Reshaping a minibinder against a YbjN domain-containing protein

The surface covered by this binder was a stretch of beta strands and adjoining loops on a YbjN domain-containing protein from Gammaproteobacteria, where nonpolar side chains lay among polar and charged ones. All structures and binding outcomes described here were computed, not measured.

Target sequence: MQPNTPSDSPSPLEQYIEQLRAMEIDIEAMDAQAARIRQDHLEFVLVVATDEPAFFQLMLPGVWQAADAANRLLLLETANDVMNTLKAAKLVVHNEAVHVSVEQFVEGPDQGVALIPGLLELLKSAVAEFQERLGMGEAPRVH

Starting minibinder, 77 residues: MGLDEEKLEKFYEKYPKHRNLIEALIEMFLNTTDEKDPEKIQDQAASYVSWVLIQMAKKNDEKKKIGEEFYKAMKNR

Folding the sequences together gives this model.
């Protein structure tokens, strides 16, 4: 038995993990401030910094790979078009890949947890909309 | 694994505090990719890990520097 922990209170991330697991969401800590969420064959990153408990980031990295520089403008325009049609979602072309995320200020972990299931669906919708507008179907599909 | 292990071990020697996080991110990328070309896997993993580290960083946080360095160290150029 090791009863001598330095803190009795769960971290902000630990509070998210506990509550999301109670909702049967598959989540595991990767770090003190980051966890993976696995859903529909996708892996999301949830970040809650210990010193910023009123803010979280939910990310779906690397949803598309830029083939070459000639396609960069098309990817940027497509990402912009998706953001113009969906609320809250951010799409970024960075280091030759496309990434999707959403970030939220909340009053605390309870509010953040309540938002996350809908935001997971939002991110899946953003990827699907991005793929549809490209008209190629070469990236992983989201249902 | 699809990444250059020698480069990874040098990177972990430089930044041992972040090894577990980077290993977890690499595993996540490998679990979701259907890419088969080892060179593309390495470039894509470099982008994937770098971006997440940069997003986690606060102002003046070393994770932004580490993410940028990871991309440069691991990308095939």
């Amino acid at each position: 038995m090791q009863p001598n922990t330095p803190s009795d209170s769960p971290s902000p991330l630990e509070q998210y993990i506990e509550q999301l697991r109670a909702m049967e969401i598959d989540i595991e800590a990767m770090d003190a401030q980051a966890a993976r969420i696995r859903q529909d064959h996708l892996e999301f990153v949830l970040v809650v910094a210990t010193d910023e408990p009123a803010f979280f980031q939910l990310m779906l990295p690397g949803v598309w790979q830029a083939a070459d520089a000639a396609n960069r403008l098309l990817l940027l325009e497509t990402a912009n078009d998706v953001m113009n049609t969906l609320k809250a979602a951010k799409l970024v072309v960075h280091n030759e890949a496309v990434h999707v995320s959403v970030e939220q200020f909340v009053e605390g972990p309870d509010q953040g947890v309540a938002l996350i299931p809908g935001l997971l669906e939002l991110l899946k919708s953003a990827v699907a909309e991005f793929q549809e507008r490209l008209g190629m179907g070469e990236a992983p599909r989201v249902h | 694994m699809g990444l250059d292990e020698e480069k990874l071990e040098k990177f972990y020697e430089k930044y041992p505090k972040h090894r577990n996080l980077i290993e977890a991110l690499i595993e996540m990328f490998l679990n979701t990719t259907d890419e088969k070309d080892p060179e593309k896997i390495q470039d894509q993993a470099a982008s994937y890990v770098s971006w997440v580290l940069i997003q986690m960083a606060k102002k003046n946080d070393e994770k932004k520097k580490i993410g940028e360095e990871f991309y440069k160290a691991m990308k095939n150029r």

Each candidate was made from the best design so far, called the baseline, and compared with it. Replacements were always in the binder, and the partners named for them belong to the target.

The first candidate carried N31R/K59H. N31, on the binder's second helix, hydrogen-bonded to target E43, while the loop residue K59 had no steady partner. The model expected binding to fall. R31 formed a salt bridge with E43 but also lay near the target's positive R36 and R38, which may have offset the attraction. H59 made no lasting contact, and neither replacement could be blamed alone.

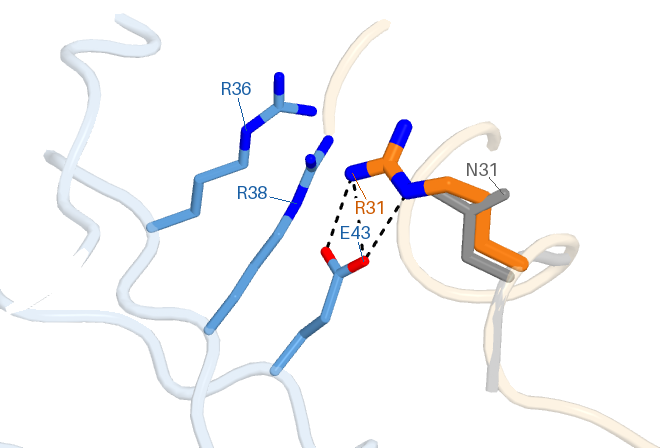
N31R, with the old side chain in gray, the new one in orange, and target R36, R38 and E43 in blue. Dashes in these pictures mark polar contacts in a single prediction; the discussion ignores those that don't recur across predictions.

S47N/Q55K altered the third helix. S47 touched target N95 and hydrogen-bonded to its backbone, while Q55 lay against M59 and made a backbone hydrogen bond to Q57. The pair was predicted to stabilize the complex and became the baseline. N47 now hydrogen-bonded to H94, and K55 kept the glutamine's contacts while adding a salt bridge to E103, despite the nearby positive K90. Either set of new polar contacts could have supplied the gain.

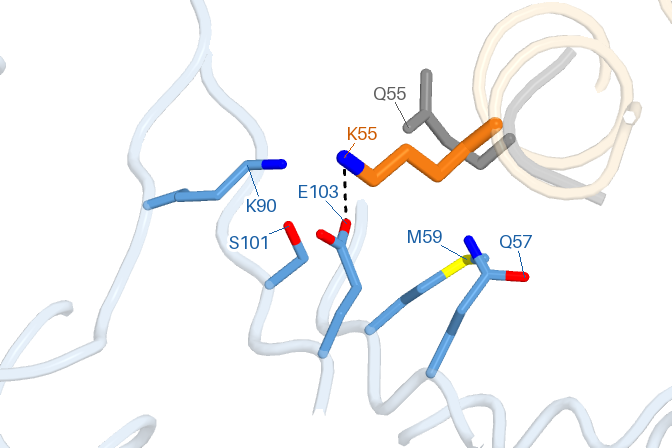
Q55K beside target Q57, M59, K90, S101 and E103.

Next came W51F/K59H. W51, on the third helix, spread across target M59, P61, H94, H99 and S101, whereas K59 was unengaged. In the prediction, this binder underperformed the baseline by a wide margin. F51 reached V92 and kept both histidines but lost M59, P61 and S101, and H59 found no partner. The smaller ring probably could not span the patch that tryptophan covered.

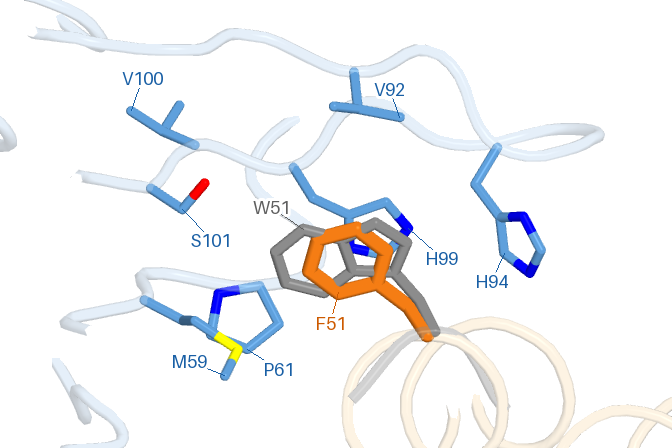
W51F among target M59, P61, V92, H94, H99 and S101.

T32Y/M56N replaced a second-helix threonine resting on target E43 and a third-helix methionine touching V47. Binding was expected to fall sharply. Y32 added a hydrogen bond to E43 and N56 still met V47, but binder M28 lost contact with target V45. A polar amide may have suited the nonpolar valine poorly, or the bulky tyrosine may have disturbed neighboring packing.

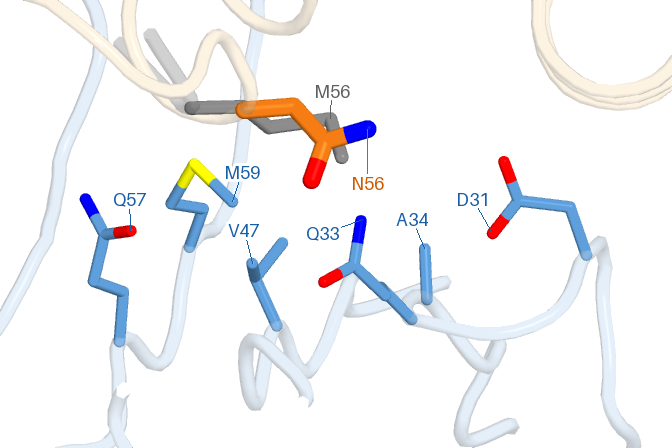
M56N near target D31, Q33, A34, V47, Q57 and M59.

In L21M/N31G, both replacements fell on the second helix, where L21 leaned on target M30 and D31 and N31 only grazed R36, R38 and E43. The computed outcome was a less stable complex. M21 exchanged D31 for A34, and G31 had no steady contact. Glycine tends to loosen helices, so the cost may have arisen within the binder itself.

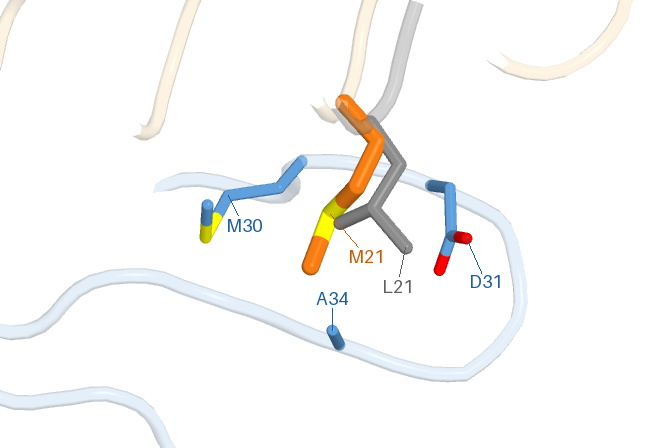
L21M beside target M30, D31 and A34.

L25K/W51F changed the second-helix leucine lying on target M30, along with the tryptophan covering the patch around M59 and H99. This binder was predicted to perform far below the baseline. K25 traded M30 for a salt bridge with D31, and F51 lost H94 and S101. Binder L21, A24 and M28 also shed contacts, suggesting that a new charge pair could not repay weaker packing on both helices.

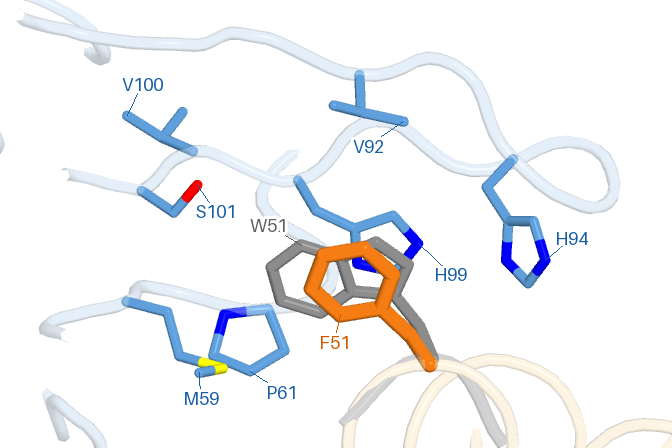
W51F with target M59, P61, V92, H94, H99 and S101.

S50N/V52A lay on the third helix, where S50 brushed target H94 and V52 rested against P61. The model expected weaker binding. N50 only skimmed H94 and N95, and A52 scarcely reached M59 and P61. Although some contacts appeared elsewhere, including hydrogen bonds to target Q65, shortening the valine plausibly left a nonpolar space underfilled.

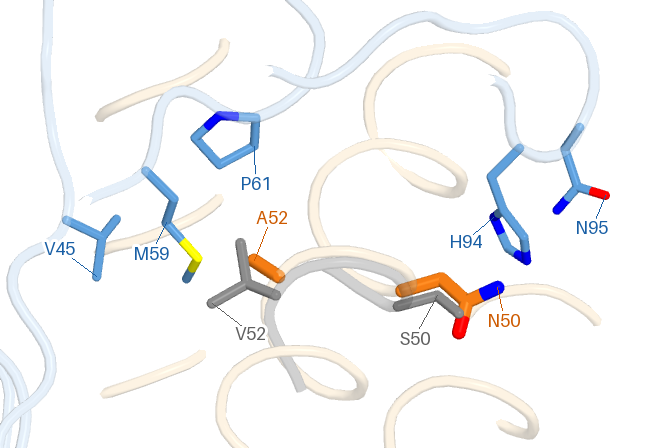
V52A and S50N near target V45, M59, P61, H94 and N95.

L21Y/K58Y put tyrosines in place of the leucine on target M30 and D31 and a loop lysine that salt-bridged D51 and touched E52. The pair was predicted to destabilize the complex. Y21 retained only D31, and Y58 only E52. Losing either the methionine contact or the charge pair could have accounted for the decline.

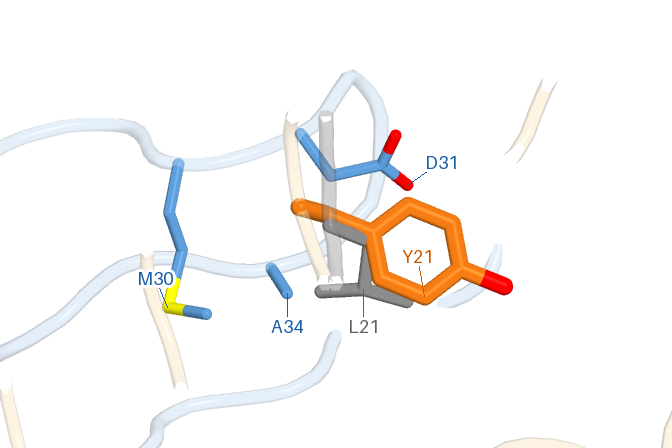
L21Y beside target M30, D31 and A34.

I22V/A57G trimmed a second-helix residue and a loop residue, neither in steady contact with the target. This binder outperformed the baseline in the prediction and took its place, carrying S47N/Q55K along. V22 and G57 made no steady contacts either, but binder Q44 and N47 gained hydrogen bonds to target Q65, and binder M56 met target A34. The helices may have settled differently, though direct contacts did not explain the gain.

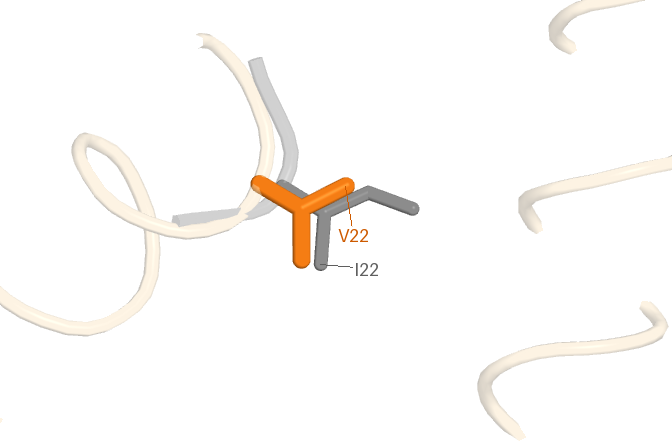
I22V, with no target residue close enough to be drawn.

K55I/M56Y changed neighbors on the third helix. K55 engaged target Q57 and M59 near K90, and M56 lay against A34 and V47. Binding was expected to drop. I55 preserved the Q57 and M59 contacts, while Y56 added Q33 and a hydrogen bond to D31. However, binder K63 lost its salt bridge with D31, so the tyrosine may have displaced a useful interaction. Removing the charge at position 55 could also have mattered.

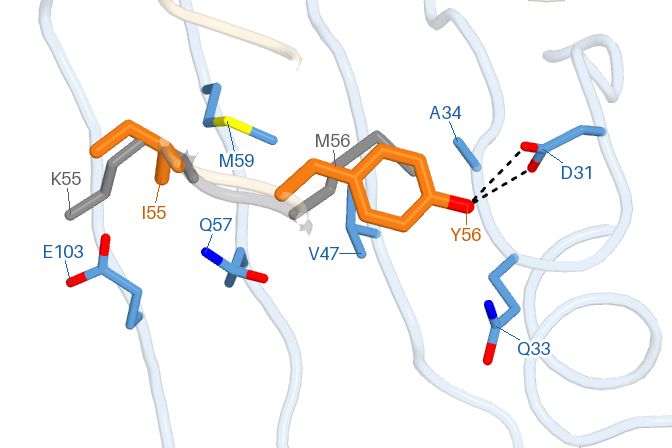
M56Y and K55I among target D31, Q33, A34, V47, Q57, M59 and E103.

N31R/W51F replaced the asparagine bonded to target E43 and the tryptophan on M59, P61, H94 and H99. The modelled complex was destabilized. R31 again paired with E43 close to R36 and R38, while F51 gained V92 but gave up P61 and H94. Reduced aromatic coverage was a likely contributor.

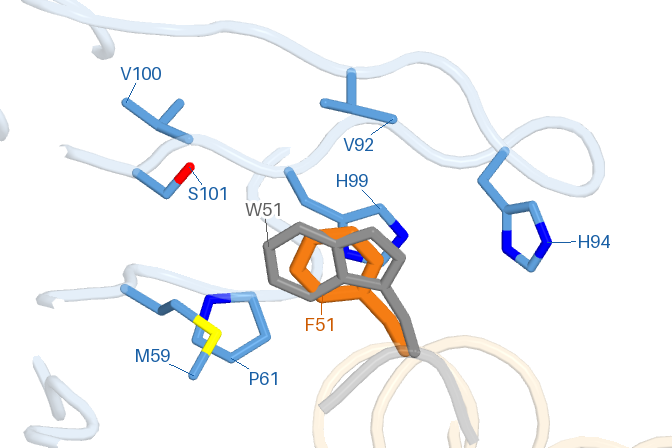
W51F near target M59, P61, V92, H94, H99 and S101.

N31R/D43N combined the same replacement opposite target E43 with one at a third-helix aspartate that had no steady partner. This binder was predicted to perform like the baseline and was not kept. R31 met the same mixture of charges, N43 stayed unengaged, and binder E27 lost its salt bridge to target R36. Unless D43N masked a cost, the arginine was roughly neutral, which pointed to W51F in the preceding candidate.

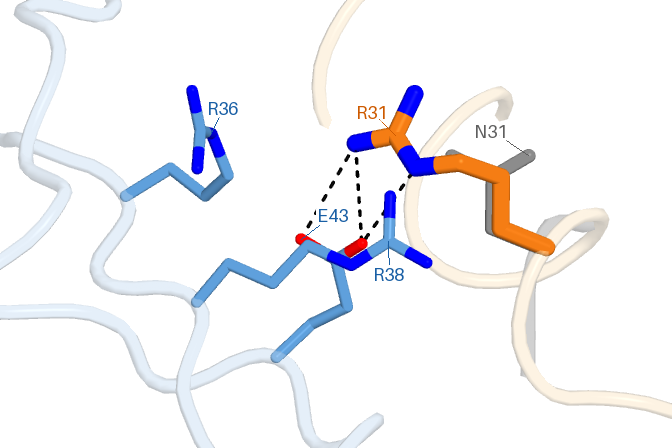
N31R beside target R36, R38 and E43.

Y48E/K55E introduced glutamates into the third helix, where Y48 rested on target P61 and K55 met Q57 and M59. The model expected binding to fall steeply. E48 touched P61 and G62 and hydrogen-bonded to Q65, while E55 salt-bridged K90 but approached the negative E103. Binder L21, E27 and M28 all lost contacts. Repulsion and the cost of stripping water from carboxylates may have outweighed the new bonds.

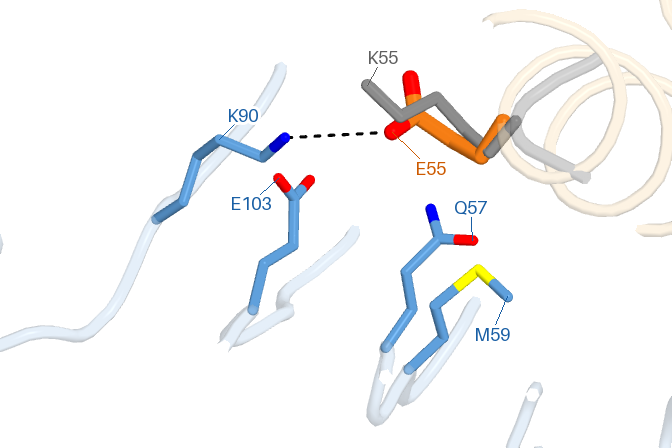
K55E among target Q57, M59, K90 and E103.

K58Y/K59R altered the loop after the third helix, where K58 now only grazed target E52, F55 and Q57, and K59 brushed D51. The predicted effect was a less stable complex. R59 gained a salt bridge with E52, but Y58 had no steady partner. Both candidates containing K58Y had fared worse, so lysine perhaps suited this acidic edge better.

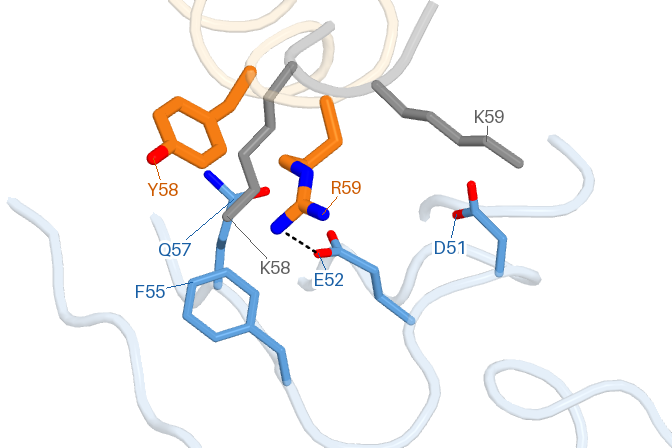
K59R and K58Y near target D51, E52, F55 and Q57.

L21F/N47A replaced the leucine on target M30 and D31 and the asparagine that now hydrogen-bonded to Q65 and touched A97. Predicted performance was about level with the baseline, which stayed in place. F21 kept both partners and added A34, A47 settled against N95, and the hydrogen bonds to Q65 disappeared. Extra nonpolar contact may have balanced the polar losses.

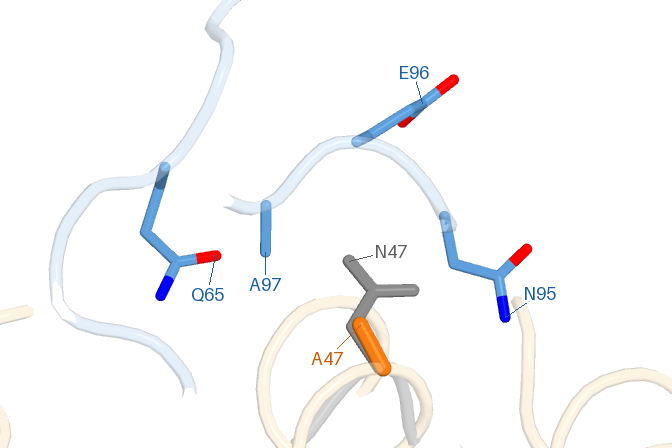
N47A beside target Q65, N95, E96 and A97.

L21R/Q44L changed that same leucine and a third-helix glutamine, which touched target Q65 and made a backbone hydrogen bond with it. Binding was expected to weaken. R21 salt-bridged D31 but left M30, and binder K63 lost its own bridge to D31. L44 still touched Q65, but neither it nor N47 hydrogen-bonded there. The arginine seemed merely to exchange one charge pair for another while sacrificing packing.

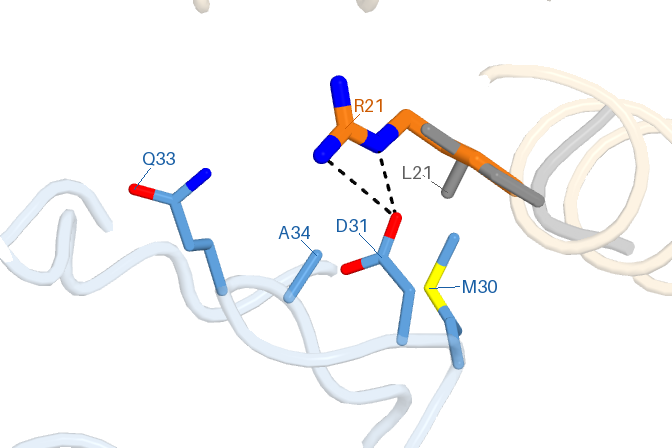
L21R near target M30, D31, Q33 and A34.

A24V/Y48M enlarged a second-helix alanine facing target M30 and replaced the tyrosine on P61. The pair destabilized the computed complex. V24 added contact with R36 and M48 stayed on P61, but binder Q44 lost its backbone hydrogen bond to target Q65. Aromatic rings often stack well on proline, which might explain why both candidates lacking Y48 suffered, although valine is also less suited to helices than alanine.

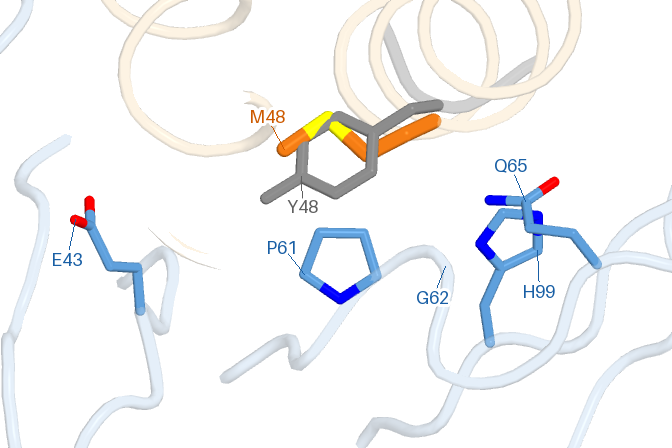
Y48M among target E43, P61, G62, Q65 and H99.

W51F/K59H was then tried on the current baseline, where W51 covered target M59, P61, H94 and H99 and K59 lightly touched D51. This binder was predicted to underperform the baseline. F51 held only V92 and H99, and H59 just skimmed E52. The penalty was milder than for the same pair earlier, but it again suggested that phenylalanine was too small.

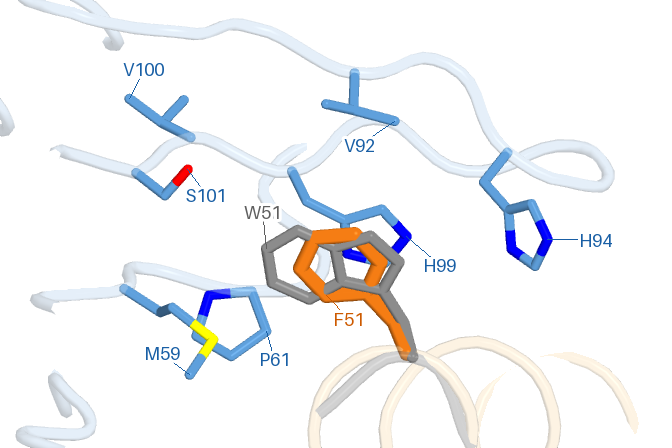
W51F beside target M59, P61, V92, H94, H99 and S101.

The best design overall carried I22V/S47N/Q55K/A57G. It was predicted to bind far better than the starting minibinder, and its interface was modelled with confidence.

Final sequence: MGLDEEKLEKFYEKYPKHRNLVEALIEMFLNTTDEKDPEKIQDQAANYVSWVLIKMGKKNDEKKKIGEEFYKAMKNR

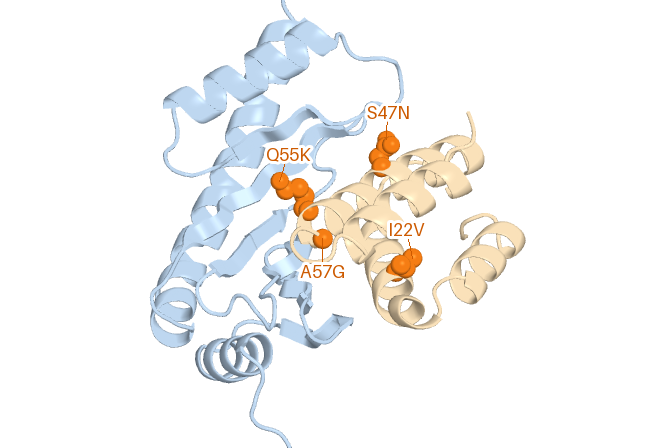
The whole final complex, with the target in pale blue, the binder in pale orange and the side chains that differ from the start as orange spheres.

Against this target, the predictions favored a broad nonpolar face on the binder's third helix: tryptophan at 51 across target M59, P61, H94 and H99, tyrosine at 48 and valine at 52 against P61, and methionine at 56 on A34 and V47. On the second helix, L21, A24, L25 and M28 gathered around target M30, with phenylalanine apparently tolerated at 21. Around this core, the favored design placed the amides Q44 and N47 by target Q65, lysine at 55 by Q57 and M59, and E27, K63 and K75 opposite target R36, D31 and E96, respectively. The smaller V22 and G57 appeared to help indirectly.

The predictions disfavored candidates that shrank positions 51 or 52, removed the ring at 48, put polar or charged groups at 21, 25 or 56, or gave up lysine at 55 or 58. Because replacements came in pairs, these preferences for individual positions remained inferences. The recurring lesson was that a new salt bridge did not improve predicted binding in candidates that also gave up contact with target M30 or P61.